# Side-chain changes in a nanobody against a DUF1772 protein

The target is a DUF1772-domain-containing protein from Mortierellaceae: MVGKSLTVASIGLFAGVALSYNSIIMPSLRKISSQNALPVWAHSYNVGKKFQVGFILTSLVTGVSVYSRTENPYYLAGSLIMTSIIPYTLAFIMPVNNTLLSILDGKKSDSNIERLLTKWDQLHFGRTLMGVAAFGLVLFGELS

The starting binder is a nanobody (VHH): EVQLVESGGGLVQAGGSLRLSCVASGITVGSSDLAWYRQPPGNERDWVATIFPFFPAYADSVKGRFTVSRDNAKNTLYLQMNSLEPEDTATYYCWDDFKEIWGQGTLVTVSS

The two are predicted to dock like this:
Amino acid sequence: MVGKSLTVASIGLFAGVALSYNSIIMPSLRKISSQNALPVWAHSYNVGKKFQVGFILTSLVTGVSVYSRTENPYYLAGSLIMTSIIPYTLAFIMPVNNTLLSILDGKKSDSNIERLLTKWDQLHFGRTLMGVAAFGLVLFGELS
Amino acid sequence: EVQLVESGGGLVQAGGSLRLSCVASGITVGSSDLAWYRQPPGNERDWVATIFPFFPAYADSVKGRFTVSRDNAKNTLYLQMNSLEPEDTATYYCWDDFKEIWGQGTLVTVSS
Repeated sequence: MVGKSLTVASIGLFAGVALSYNSIIMPSLRKISSQNALPVWAHSYNVGKKFQVGFILTSLVTGVSVYSRTENPYYLAGSLIMTSIIPYTLAFIMPVNNTLLSILDGKKSDSNIERLLTKWDQLHFGRTLMGVAAFGLVLFGELS
Repeated sequence: EVQLVESGGGLVQAGGSLRLSCVASGITVGSSDLAWYRQPPGNERDWVATIFPFFPAYADSVKGRFTVSRDNAKNTLYLQMNSLEPEDTATYYCWDDFKEIWGQGTLVTVSS
């Protein structure tokens, strides 16, 4: 069914992109100076958020639709976890985003860039765990 | 009132070890991102280590040599510094991210 495929694919793509930040992008940025890493982070963040927002919204719409037709609770659970990413981001990650962007715009001192990028990576790991958990749930719901 | 008091600094030969302590009052160590910073002579303060919610993290310059830890019962943050080099000579500060408050600092001198 198209709704099931879109739910699994969107959550899986979200989880994969999220994991690539923790495993590839942020560790790679630590290989250059913090001053050079910041604009690269900002570019990747601005591009990456467009994909991730799209995957969250797709998974919410399609996952709830599948649940309403099949009553499969794993699709509801996956959609709820994916939806929880939004308030988590607003509460914990957006303040760090705003501080990093303010430093990039020259509005704040750059003495904390290395720590803030590391903090961002750690907080983002929370979103990765949510995406992976949602992915596992919908996969289990398909196989059972 | 929030206070951070560092201790454990001193003179040590290269290759030696020191353990720094930061005793917090007015905040709970487990509820805040307390960090270690250091200020080498004539330079700006540099981030050293923090215990973030998921994992401890370190500046690349100290990774593998320094270990940050905490004792919630004593409300204390620790920095275990091993394999010290003369470049580690600095005043070490504890910093509270939430209140943006610094401790007084403890001087570490590493002789060659």

Residues are numbered sequentially along each chain, not by an antibody scheme. The site is mostly helical, running from the target's Ser111 to Leu129 and also taking in Arg30. It offers charged side chains (Arg30, Glu114, Arg115, Lys119), polar ones (Asn112, Thr118, Gln122) and a nonpolar patch (Phe125, Gly126, Leu129).

Every structure and every effect on binding here comes from computation, not experiment. Each variant makes one change to the template, meaning the best design so far.

## Variant 1

What happens on changing the binder's threonine 50 to leucine, in CDR2?

Predicted binding is reduced. Thr50 only grazes the target's Arg115, whereas leucine rests against target Thr118. However, the binder's Phe52 loses its packing with Thr118 and Lys119, and its Phe54 loses target Phe125. The new contact seems to come at the expense of more useful ones.

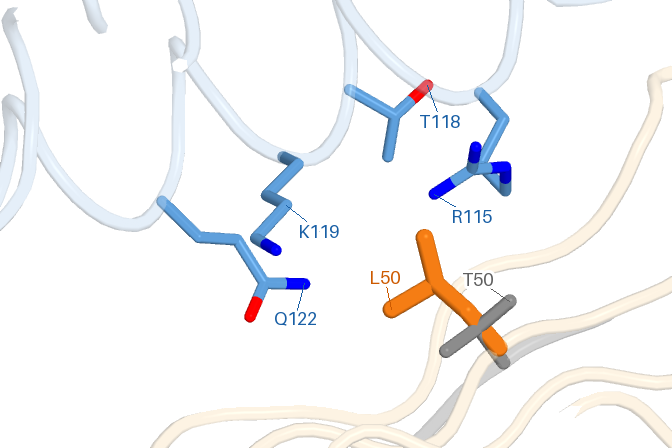
Threonine 50 (gray) to leucine (orange), with target Arg115, Thr118, Lys119 and Gln122 in blue. Only one of the repeated predictions is pictured each time, with dashes for its possible hydrogen bonds; only those that persist from model to model count as bonds in the text.

## Variant 2

How does the binder fare with phenylalanine 54 to leucine, also in CDR2?

It underperforms in silico. Phe54 lies across the target's Phe125, Gly126 and Leu129 and makes a backbone hydrogen bond with Gln122. Leucine keeps only a glancing contact with Gln122. Being hydrophobic is apparently not enough: covering this patch may take the reach and flat face of a ring.

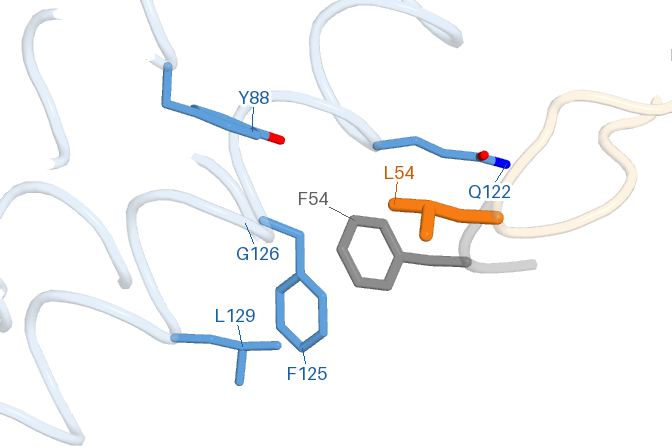
Phenylalanine 54 to leucine, beside target Gln122, Phe125, Gly126 and Leu129.

## Variant 3

What follows from changing the adjacent phenylalanine 55 to aspartate?

The change is predicted to be severely damaging. Phe55 sits against the target's Gln122 and Phe125, with a backbone hydrogen bond to Gln122. The variant cannot be placed reliably on the target, so its contacts are unknown. A short, charged side chain is probably a poor partner for the nonpolar ring of Phe125.

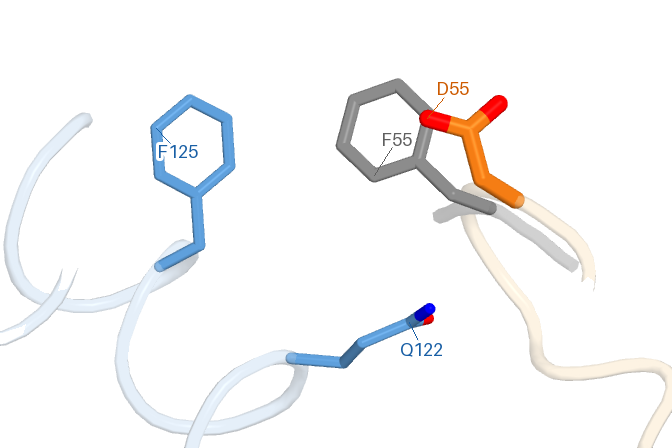
Phenylalanine 55 to aspartate, with target Gln122 and Phe125.

## Variant 4

In CDR1, what is the effect of aspartate 33 to tryptophan?

It is expected to hurt badly. In the template, Asp33 forms a salt bridge with the target's Lys119. With tryptophan, no dependable binding arrangement emerges. Lost charge, added bulk or both could be responsible, and this variant cannot separate them.

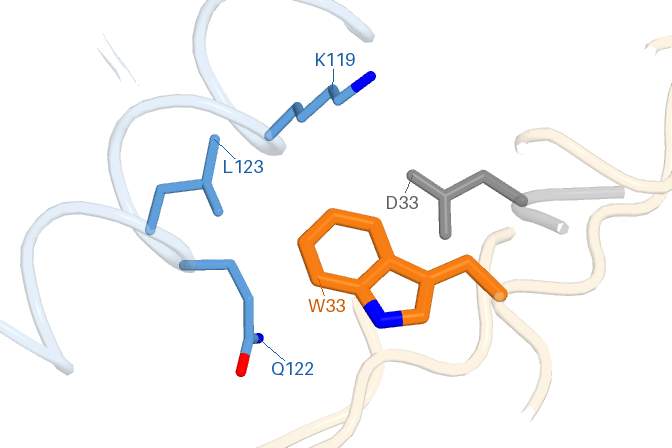
Aspartate 33 to tryptophan, with target Lys119, Gln122 and Leu123.

## Variant 5

How does phenylalanine 55 to leucine compare with the template?

Predicted binding is reduced. Leucine retains the backbone hydrogen bond to the target's Gln122 but gives up the packing against Gln122 and Phe125. The binder's Phe54 also leaves the nonpolar patch for target Leu123. This suggests that a ring at position 55 both makes its own contacts and helps position its neighbor.

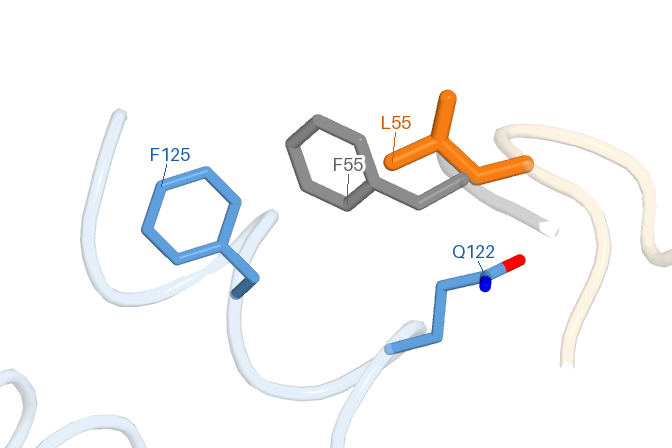
Phenylalanine 55 to leucine, next to target Gln122 and Phe125.

## Variant 6

What does alanine 57 to tyrosine do in CDR2?

This variant underperforms by a wide margin in silico. Ala57 lightly brushes the target's Thr118 and Gln122, and the tyrosine version yields no trustworthy complex. A light contact need not mean spare room, and a large ring may simply not fit here.

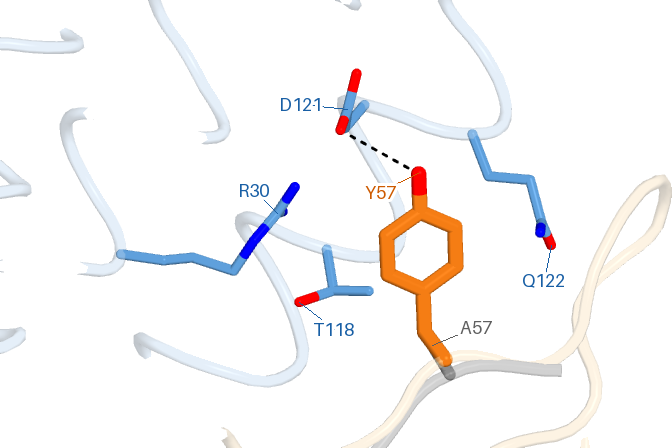
Alanine 57 to tyrosine, with target Arg30, Thr118, Asp121 and Gln122.

## Variant 7

What comes of changing phenylalanine 52 to serine, in the same loop?

Predicted binding is sharply reduced. Phe52 nestles against the target's Thr118, Lys119 and Gln122, while the serine variant has no reliable placement. Polar and charged residues still have carbon-rich portions that a ring can cover, and serine is probably too small to do so.

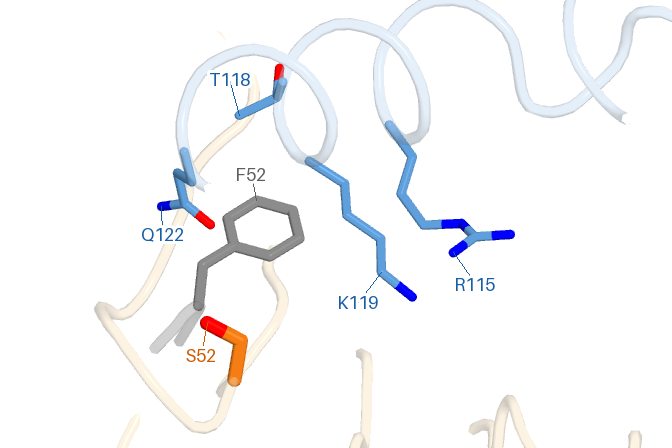
Phenylalanine 52 to serine, with target Arg115, Thr118, Lys119 and Gln122.

## Variant 8

And what of phenylalanine 52 to valine?

This too is predicted to be highly damaging. Where the ring meets target Thr118, Lys119 and Gln122 in the template, valine gives no credible interface to inspect. Since a small nonpolar residue and a small polar one both fare so poorly, size or aromatic shape is the likely requirement.

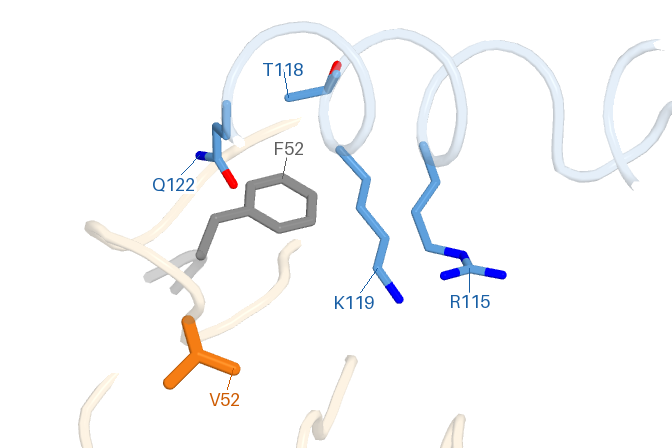
Phenylalanine 52 to valine, beside target Arg115, Thr118, Lys119 and Gln122.

## Variant 9

How does the binder respond to phenylalanine 54 to serine?

The change is expected to hurt greatly. It removes the ring that covers the target's Phe125, Gly126 and Leu129, and the binder's position becomes uncertain. The loss exceeds that with leucine, consistent with this patch favoring a large nonpolar surface.

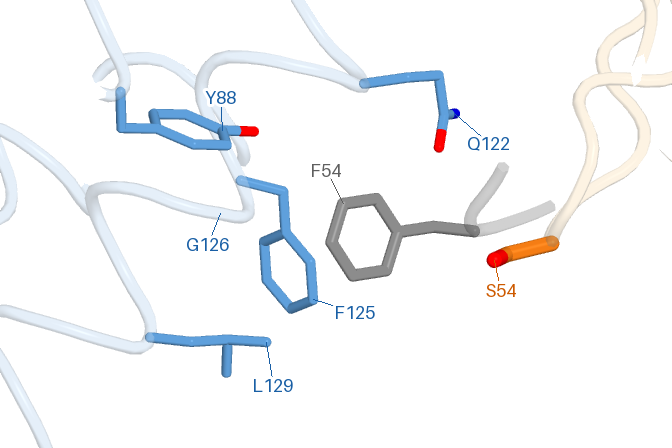
Phenylalanine 54 to serine, with target Gln122, Phe125, Gly126 and Leu129.

## Variant 10

What is the effect of tyrosine 58 to glutamate, in CDR2?

Predicted binding is improved, and this variant becomes the template. Both residues make a backbone hydrogen bond with the target's Arg30, so the contacts do not explain the gain. Longer-range attraction between glutamate and the site's positive charges is possible, but Glu58 forms no salt bridge in the model.

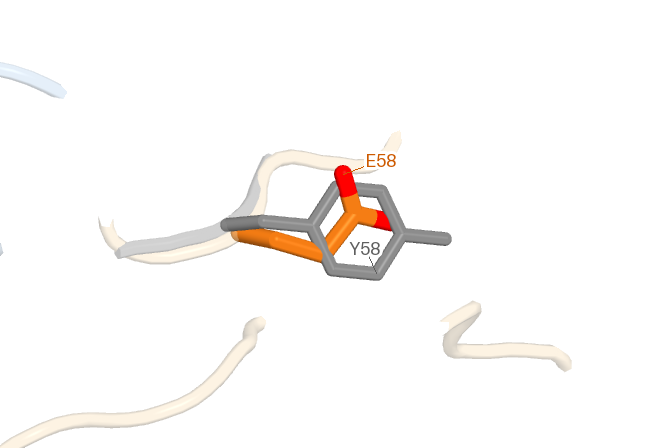
Tyrosine 58 to glutamate, with no target residue near enough to be drawn.

## Variant 11

With Glu58 in place, what does aspartate 33 to asparagine do?

It is predicted to be very damaging. Asp33 pairs with the target's Lys119, whereas Asn33 holds no lasting contact with the target. Asparagine is nearly the same size but neutral, which points to the negative charge as the useful feature. That reading also fits the result with tryptophan.

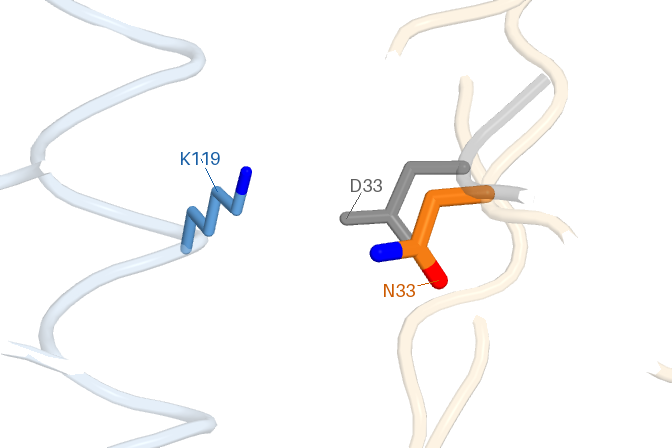
Aspartate 33 to asparagine, with target Lys119.

## Variant 12

What follows from proline 56 to histidine, in CDR2?

The variant falls far below the template in silico. Pro56 has only marginal contact with the target's Gln122, yet histidine leaves the complex without a convincing geometry. Proline restricts the backbone, so it may hold the loop in a shape that presents the nearby aromatic rings.

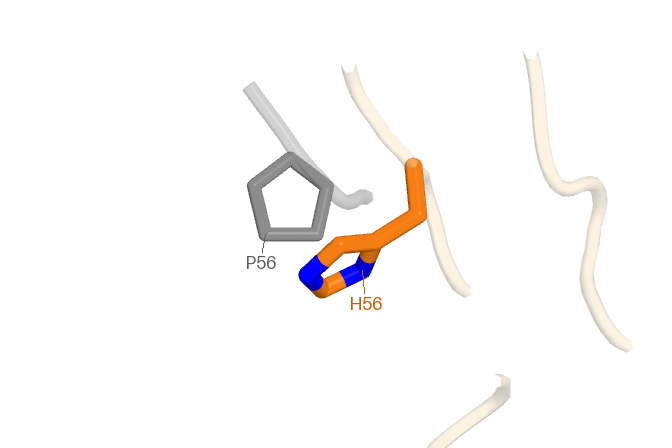
Proline 56 to histidine, with no target residue within drawing range.

## Variant 13

How does the binder fare with phenylalanine 55 to tryptophan?

It outperforms the template in silico, and Trp55 is carried forward alongside Glu58. Tryptophan keeps the backbone hydrogen bond to the target's Gln122 and the packing against Gln122 and Phe125. The partners are the same, but the broader ring may cover them more fully. An aromatic preference also fits the losses with leucine and aspartate.

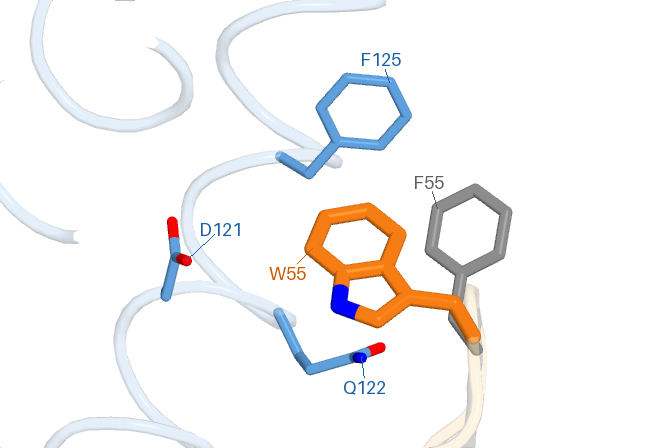
Phenylalanine 55 to tryptophan, with target Asp121, Gln122 and Phe125.

## Variant 14

What happens on changing threonine 50 to glutamine?

The change is predicted to be advantageous and joins the template. Glutamine, like threonine, only skims the target's Arg115, so the contacts offer no clear reason. Perhaps a flexible, polar side chain suits this spot without disturbing the binder's Phe52 as leucine appears to.

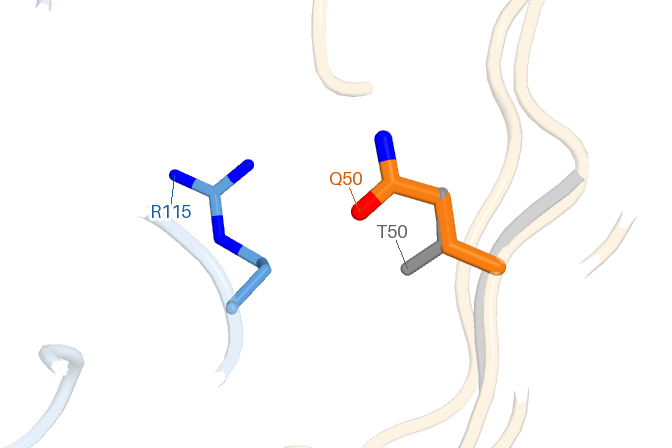
Threonine 50 to glutamine, with target Arg115.

## Variant 15

In CDR3, what comes of aspartate 97 to tryptophan?

Predicted binding is greatly reduced, so Asp97 stays. Aspartate forms salt bridges with the target's Arg115 and Lys119, while tryptophan hardly reaches Arg115. That arginine also loses its hydrogen bond with binder Tyr37 and its packing with binder Trp95. The binder's Asp33 picks up salt bridges to Arg115 and Lys119, apparently without making up the loss.

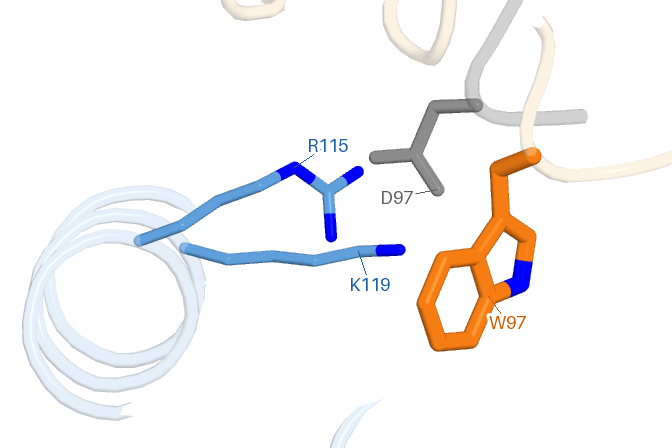
Aspartate 97 to tryptophan, with target Arg115 and Lys119.

## The resulting design and what the target favors

The best design combines tyrosine 58 to glutamate, phenylalanine 55 to tryptophan and threonine 50 to glutamine. It far outperforms the starting nanobody in silico, and its interface is modelled with confidence.

Its sequence is: EVQLVESGGGLVQAGGSLRLSCVASGITVGSSDLAWYRQPPGNERDWVAQIFPFWPAEADSVKGRFTVSRDNAKNTLYLQMNSLEPEDTATYYCWDDFKEIWGQGTLVTVSS

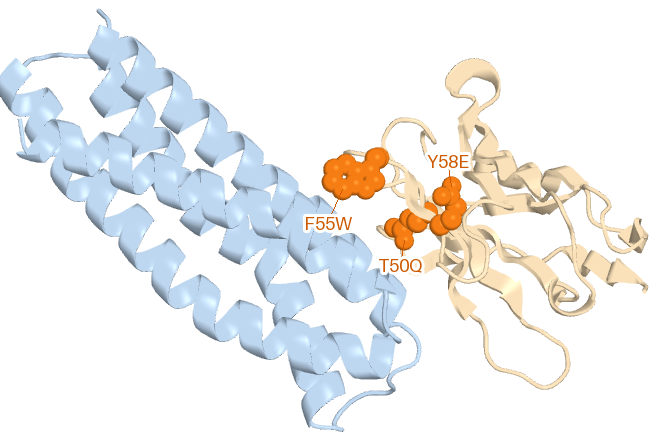
The whole final complex, with the target pale blue, the binder pale orange and the changed side chains Gln50, Trp55 and Glu58 as orange spheres.

The predictions favor large aromatic side chains in CDR2: Phe52 against the target's Thr118, Lys119 and Gln122, Phe54 over its nonpolar patch, and Trp55 against its Gln122 and Phe125. They also favor glutamine at binder position 50 and glutamate at 58, for reasons the contacts leave open.

Near the target's Arg115 and Lys119, negative charge is preferred. The binder's Asp97 bridges both, and Asp33 appears worth keeping, although its salt bridge is absent from the final model. The framework contributes contacts that no variant tests: Tyr37 with target Asn112 and Arg115, Trp47 with target Glu114, Arg115 and Thr118, and Asp60 with target Arg30.

The predictions argue against replacing the rings at binder positions 52, 54 and 55 with smaller side chains, removing the charge at 33 or 97, or placing leucine at 50, histidine at 56 or tyrosine at 57.